# Side-chain variations on a minibinder for an oxidoreductase domain

The surface this binder covers is made of an exposed beta strand, a helix beside it and a loop bearing leucine, tyrosine and proline, with another helix at the rim. It belongs to a pyruvate/ketoisovalerate oxidoreductase catalytic domain-containing protein from Eubacteriales. All structures and outcomes here are computed predictions, and none has been checked by experiment.

Target sequence: MKEPLNLIITGVGGQGNILVSEILAKSAAAVGYKVTVGESYGMSQRGGSVSSHIRLSRKLLYGPIIPSGCADVIVCFEPVEAVRTVLEFGSRGTNVIVNPRPVYPVGVLMGKDKYPDIDIMLGKLNEISAQVFIIESTNIATQAGNPVVQNIVMAGALAGIGYLSIPKETFERIIRLAVPEKNLSLNLKAFCMGYDVAQSFRSNRNN

Starting minibinder, 75 residues: REINFKAFFDNPDPDSDDEQPTKFPEADRDIEVIAKAEDGILEADFTLRLSEDGKSWLLEDDGKTYTFAADAFVF

In silico complex, binder last:
């Protein structure tokens, strides 16, 4: 019904969100969506930050830039980046899936600057967006075998939360095609663990 | 100013690895472009360049240039 569905995959360090955005785009295309993937820049672009704008439609290819305030879902691998992205592209109707693990900039690591309190940042997300799902994806990825696949845990959480009309099995098939054989077991495990965690959030929202 | 993006579509012939012509849908016209086929999915890369006067997007494909009003893409 919603046309287009506007999603942003964002984080720090770059390469992990590009893989997730391609898995999402190909999975949506496989079930008949027309998909546009564009990189954001300008106000949302920061040193080491990469954001992918993804627009899904049954009918049209949309322009690659999501208009300000029009993001429906934001998946973010870092909590300060999540707040910044909601402020620029989100609204009180935007749903957020966030890894609460901070990635400290150099000034913080050298003791010259302070990183914001995580609970304050997560509280801010709840004030400026709709639903906020906190996924400890680095911890989950470590439990799966390697913290590097926290991006795939987040892809699993996105699939499991139920915003998309894309079967779990479609995502798994695309992962098998996108990921080298030696890493496939780890990535499929990470995806399924994120999916299951997000499904538990749906079950627990009976209040 | 330049915008690069990818578009992804379901491949109507999922067993084919051949490049295929496909339509680039937009609000007021169809433009046929060539899409790469991979794993049952058509993928096309686009570069849009904003005109000098800021009123048009320019798409270059296979030696041809297509011109769109700056607001031609649907939001």
């Amino acid at each position: 019904m919603k046309e287009p569905l506007n999603l942003i995959i964002t984080g720090v360090g770059g390469q992990g969100n590009i893989l997730v955005s391609e898995i999402l785009a190909k999975s949506a295309a496989a079930v008949g969506y027309k998909v546009t993937v564009g990189e954001s820049y300008g106000m949302s672009q920061r040193g080491g930050s990469v954001s992918s704008h993804i627009r899904l439609s049954r009918k049209l290819l949309y322009g690659p830039i999501i208009p300000s305030g029009c993001a429906d879902v934001i998946v973010c691998f870092e909590p300060v980046e999540a707040v910044r992205t909601v402020l620029e592209f989100g609204s009180r109707g935007t749903n957020v899936i966030v890894n609460p693990r901070p990635v400290y900039p150099v000034g913080v690591l050298m003791g010259k600057d302070k990183y914001p309190d995580i609970d304050i940042m997560l509280g801010k997300l709840n004030e400026i967006s709709a639903q906020v799902f906190i996924i400890e994806s680095t911890n989950i990825a470590t439990q799966a075998g390697n913290p590097v696949v926290q991006n795939i845990v987040m892809a699993g959480a996105l699939a499991g939360i139920g915003y998309l009309s894309i079967p779990k099995e479609t995502f798994e098939r695309i992962i098998r095609l996108a990921v080298p054989e030696k890493n496939l077991s780890l990535n499929l495990k990470a995806f399924c663990m994120g999916y299951d965690v997000a499904q538990s959030f749906r079950s627990n929202r009976n209040n | 100013r330049e915008i690069n993006f990818k578009a992804f579509f379901d491949n109507p012939d999922p067993d084919s690895d051949d490049e295929q012509p496909t339509k680039f849908p937009e609000a007021d016209r169809d433009i046929e472009v060539i899409a790469k086929a991979e794993d049952g999915i058509l993928e096309a890369d686009f570069t849009l360049r904003l005109s000098e006067d800021g009123k048009s997007w320019l798409l270059e494909d296979d030696g041809k240039t297509y011109t769109f009003a700056a607001d031609a893409f649907v939001f």

The binder lays its first strand alongside the target's, with binder K6 and F8 making backbone hydrogen bonds to target V37 and V35, respectively. The side chains of this binder strand spread to either side, F8 toward the target's helix and I3 and F5 toward its loop. Each design below mutates the current lead, meaning the best design so far, and is compared with it.

1. With F5R and D10E, the interface is predicted to weaken. Binder F5 originally rests against target T36 and P64, while binder D10 only grazes target A29 and A30. The variant cannot be placed reliably on the target, so its new contacts are unknown. Trading a packed ring for a charged side chain is a plausible cost, although the two mutations cannot be judged separately.

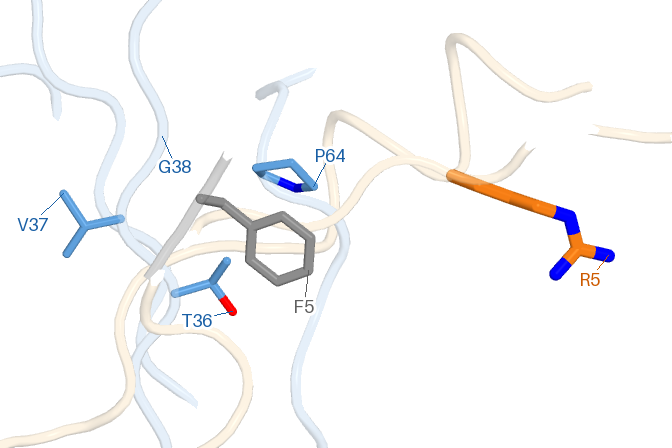
F5R, laid onto the earlier pose near target T36 and P64, with the old side chain in gray, the new one in orange and target residues in blue. These views use one predicted model apiece and draw its polar contacts as dashes; a bond that most other predictions lack is treated as absent in the text.

2. The D39F variant's predicted affinity seems about the same as the current lead's. Binder D39 sits in a loop against target L177. Phenylalanine might look a better partner for leucine, but it has no dependable modelled position and brings no clear benefit. The starting design stays in the lead.

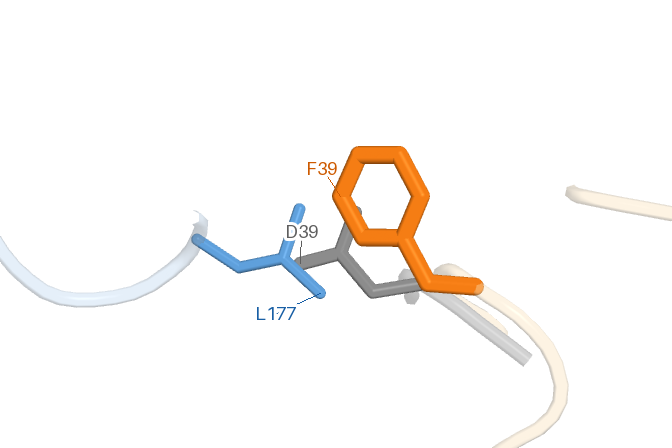
D39F beside target L177.

3. F24V, I41L and F75I, placed together in the current lead, shift predicted binding unfavorably. Beforehand, binder F24 lies against target L61, binder I41 meets target A29 and A30, and binder F75 brushes target R55, I65 and P67. All three replacements are hydrophobic, which suggests that size or shape matters somewhere in this set. The variant's placement is too uncertain to say where.

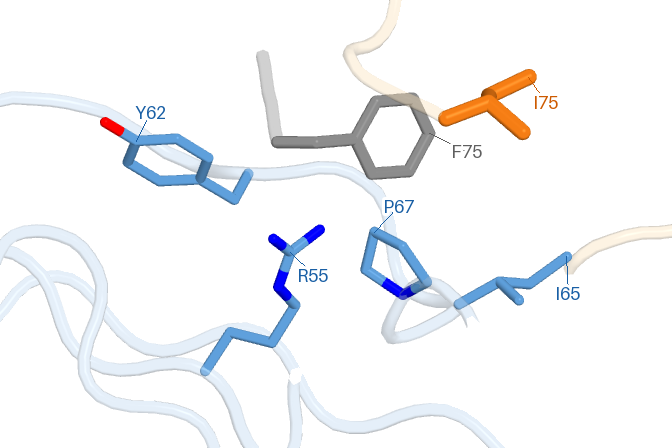
F75I, laid onto the earlier pose near target R55, Y62, I65 and P67.

4. Following F5S and I41W, the modelled complex is less stable. Serine is probably too small to replace binder F5 against target T36 and P64, and tryptophan may crowd the spot where binder I41 meets target A29 and A30. Both ideas rest on the old contacts, since no trustworthy arrangement emerges for the variant.

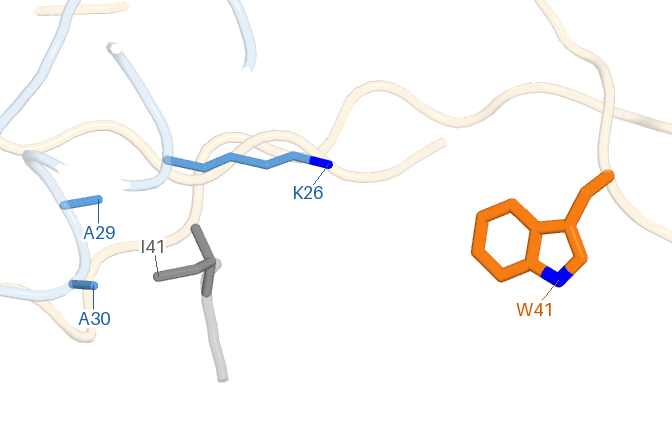
I41W, laid onto the earlier pose near target K26, A29 and A30.

5. The variant with D10Q and E26F is predicted to be a far stronger binder than the current lead. Where the aspartate only grazed the helix, binder Q10 hydrogen bonds to the backbone of target A30. On the binder's second strand, E26 had no steady contact, but F26 settles against target L61. Binder V74 also exchanges target Y62 for P67. The new hydrogen bond and the added hydrophobic contact may both contribute, and this design becomes the lead.

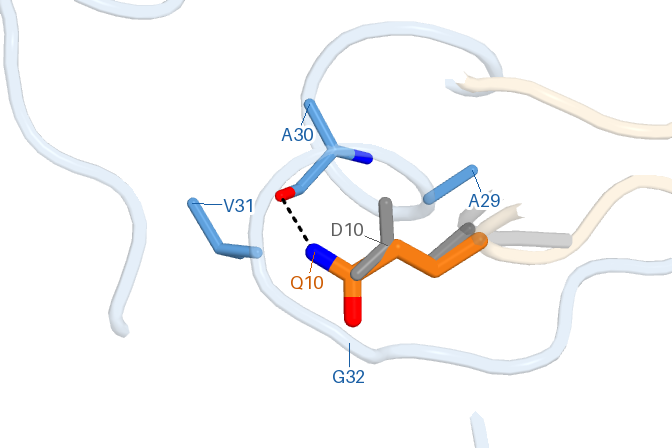
D10Q beside target A29, A30, V31 and G32.

6. F26L gives a predicted loss of affinity. The leucine scarcely reaches target L61, which the phenylalanine covered. Binder P25 also loses a backbone hydrogen bond to that residue, binder V74 leaves target P67, and binder E43 comes near the like-charged target E22. Position 26 appears to need the ring's reach as well as its hydrophobicity, so F26 stays.

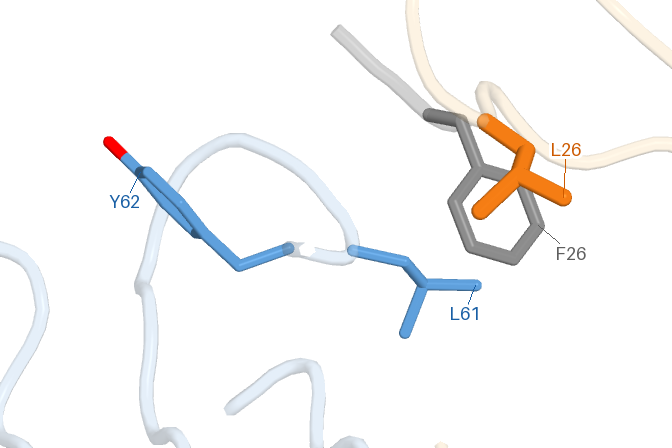
F26L beside target L61 and Y62.

7. Under E43L, L48K and F73Y, the interface is expected to become far weaker. Binder L48 and F73 both lay against target P64. Now K48 has no steady contact, and Y73 lies against target L60 and Y62. Binder position 43 loses its faint touch on target K26. The whole binder shifts, its N4 gaining hydrogen bonds to target E39 and Y41 while its I3 and P25 lose contacts. Breaking up the hydrophobic cluster around target P64 is a likely cause.

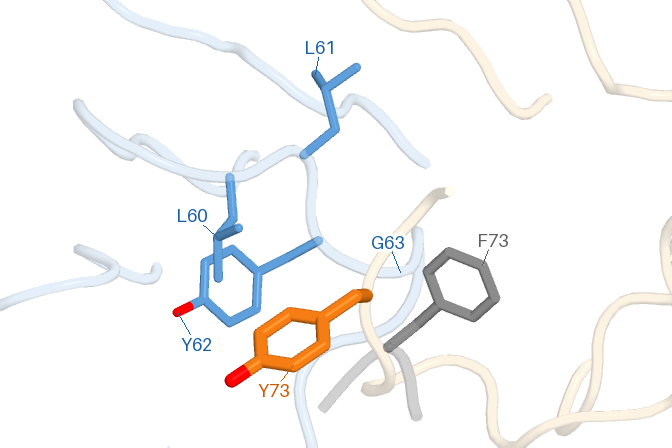
F73Y near target L60, L61, Y62 and G63, with the old binder laid onto the new pose.

8. With F26H, A27F and F75D, predicted affinity appears lower than the current lead's. Binder H26 meets target Y62 instead of L61, and binder F27 loses the alanine's light contact with target L60 and L61. Binder D75 gains a salt bridge to target R55 and leans on target P67, but binder I3 and V74 lose their packing. An attractive charge pair apparently cannot offset the other changes.

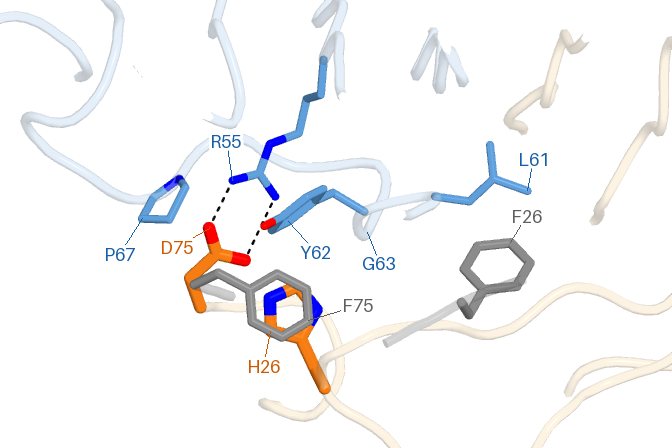
F75D and F26H with target R55, L61, Y62 and P67.

9. F8I, placed in the current lead, shifts computed binding unfavorably. Binder F8 spans the target's helix and strand, touching A25, K26, V35 and V37. Isoleucine keeps the backbone hydrogen bond to target V35, but packs only against target K26, and binder V74 loses target P67. The shorter, branched side chain seems unable to fill the space that the ring occupies.

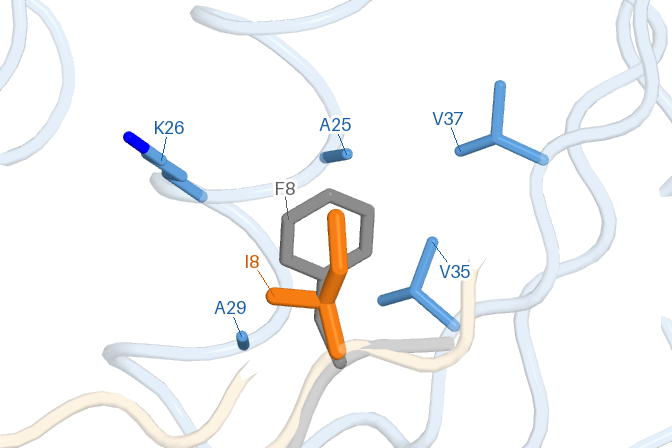
F8I among target A25, K26, V35 and V37.

10. Following F24L and E43Q, the complex is predicted to be about equally stable. Binder L24 rests on target L61 as the phenylalanine did, and binder Q43, like the glutamate, only skims target K26. Leucine thus seems adequate at position 24, and the charge at 43 looks dispensable. Neither mutation is carried forward.

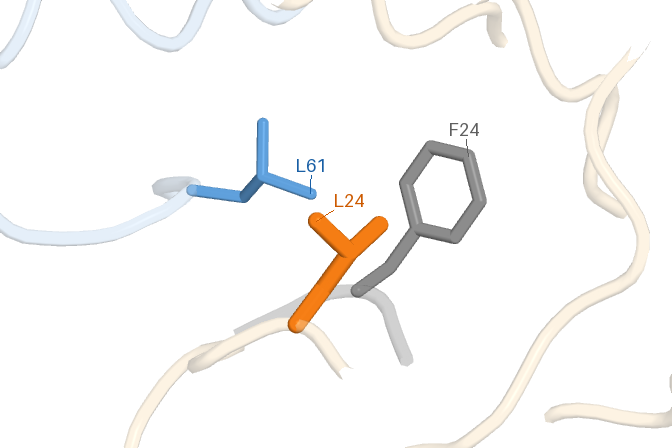
F24L beside target L61.

11. The variant with F5W and Q10Y is modelled as a far weaker binder than the current lead. Binder W5 still touches target T36 and P64, and binder I3 gains target I65. Binder Y10, however, loses the hydrogen bond to target A30 and hardly meets the helix. That loss could explain the drop, though the bulkier tryptophan may share the blame.

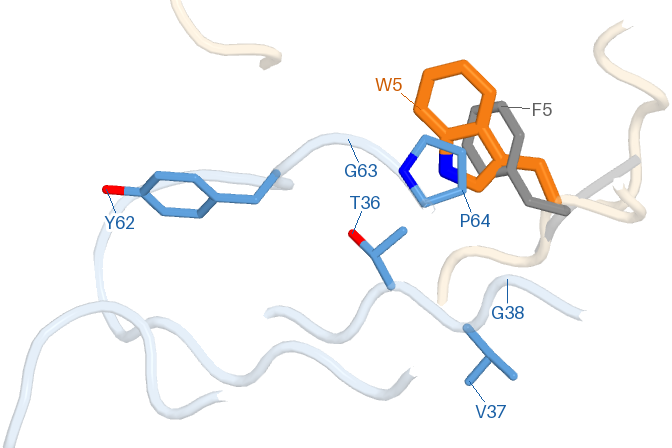
F5W near target T36, Y62 and P64.

12. F9M gives a predicted gain in affinity. This first-strand binder residue lies against target K34 both before and after, while binder I3 gains target I65 and binder V74 loses target P67. Flexible methionine may let the strand settle better, but the contacts offer no clear explanation. M9 joins the lead.

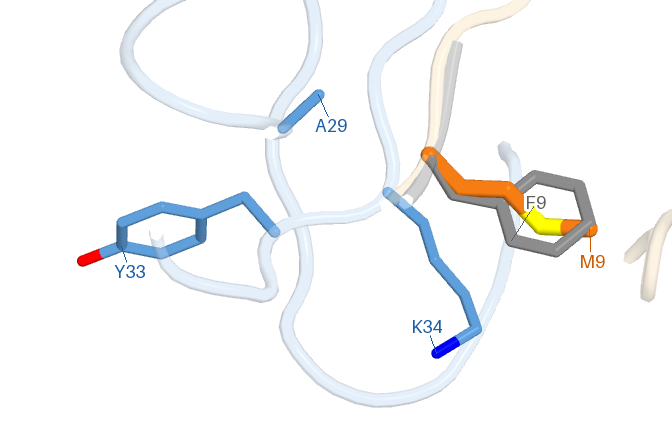
F9M near target A29, Y33 and K34.

13. Under R1G, F8E and I41V, the predicted interface becomes far weaker. Binder R1 had no steady contact, whereas binder F8 lay against target A25, K26 and V37, and binder I41 against target K26 and A29. The variant has no reliable placement. Putting a carboxylate into the ring's largely nonpolar site is the main suspect, but the other mutations may contribute.

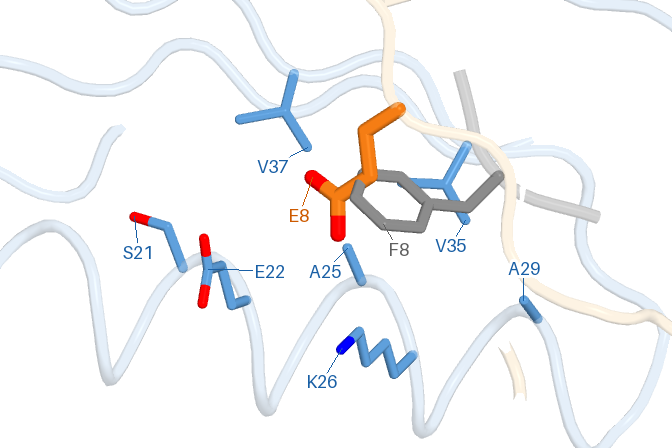
F8E, laid onto the earlier pose among target E22, A25, K26 and V37.

14. The F5P variant's computed affinity appears far lower than the current lead's. Proline removes the binder's aromatic contact with target T36 and P64. It also lacks a backbone NH and fits poorly into beta strands, so it may distort the pairing made by neighboring binder K6. With no credible model of the new complex, this remains an inference.

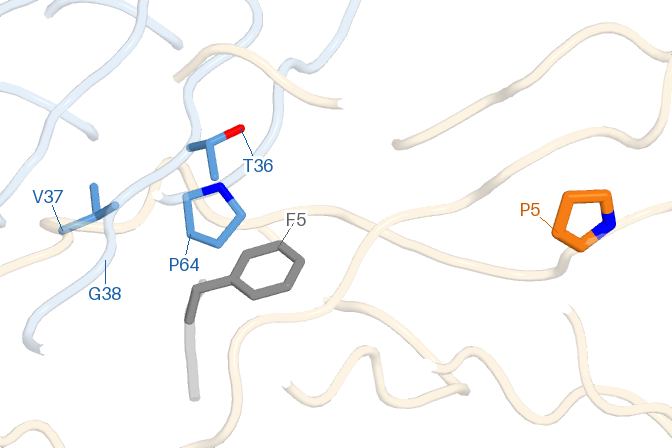
F5P, laid onto the earlier pose near target T36, V37, G38 and P64.

15. F8Y, P25V and D61V, placed in the current lead, shift predicted binding favorably. Binder Y8 keeps the phenylalanine's contacts and adds packing against target V35. Binder V25 gives up the proline's packing and backbone hydrogen bond, only brushing target L61, and binder position 61 has no steady target contact either way. Elsewhere, binder I41 gains target A30, binder M9 loses target K34, and binder K36 nears the like-charged target K26. The tyrosine may help, but these mixed changes single out no cause. All three mutations are kept.

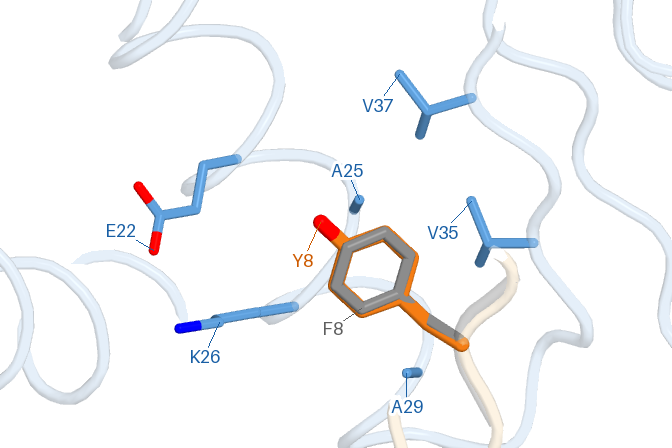
F8Y among target A25, K26, V35 and V37.

Design 15 is the best overall. It carries F8Y, F9M, D10Q, P25V, E26F and D61V, has a confidently modelled interface, and is predicted to bind far better than the start.

Final sequence: REINFKAYMQNPDPDSDDEQPTKFVFADRDIEVIAKAEDGILEADFTLRLSEDGKSWLLEVDGKTYTFAADAFVF

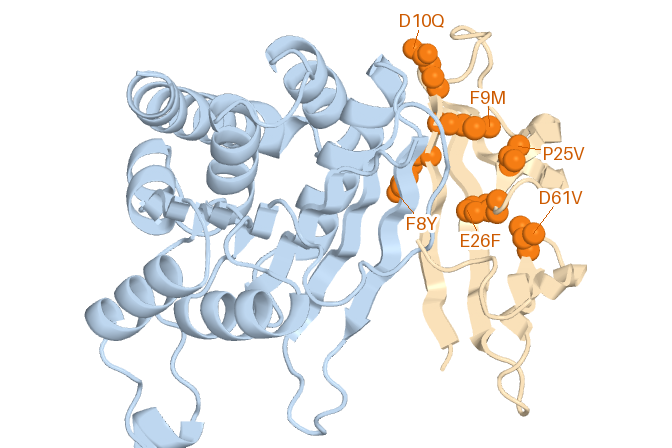
The final complex, with the target in pale blue, the binder in pale orange and side chains that differ from the start as orange spheres.

For this target, the predictions favor a binder strand paired with target V35 and V37 and flanked by well-fitted side chains. Binder position 8 does best with phenylalanine or tyrosine between the target's helix and strand. Glutamine at binder position 10 reaches the backbone of target A30, and methionine is preferred to phenylalanine at 9. Binder I41 covers the same target helix, and every design replacing it fares worse, though always alongside other mutations.

On the target's loop, the predictions favor hydrophobic cover. Binder I3, F5 and L48 surround target P64, while binder F24 and F26 cover target L61, with leucine apparently tolerated at 24 but costly at 26. They disfavor proline at binder position 5 and smaller aliphatic residues at 8 and 26. On the less direct evidence of combined mutations, they also argue against charges at 5, 8 and 48, and against giving up hydrophobic packing for a salt bridge at the rim.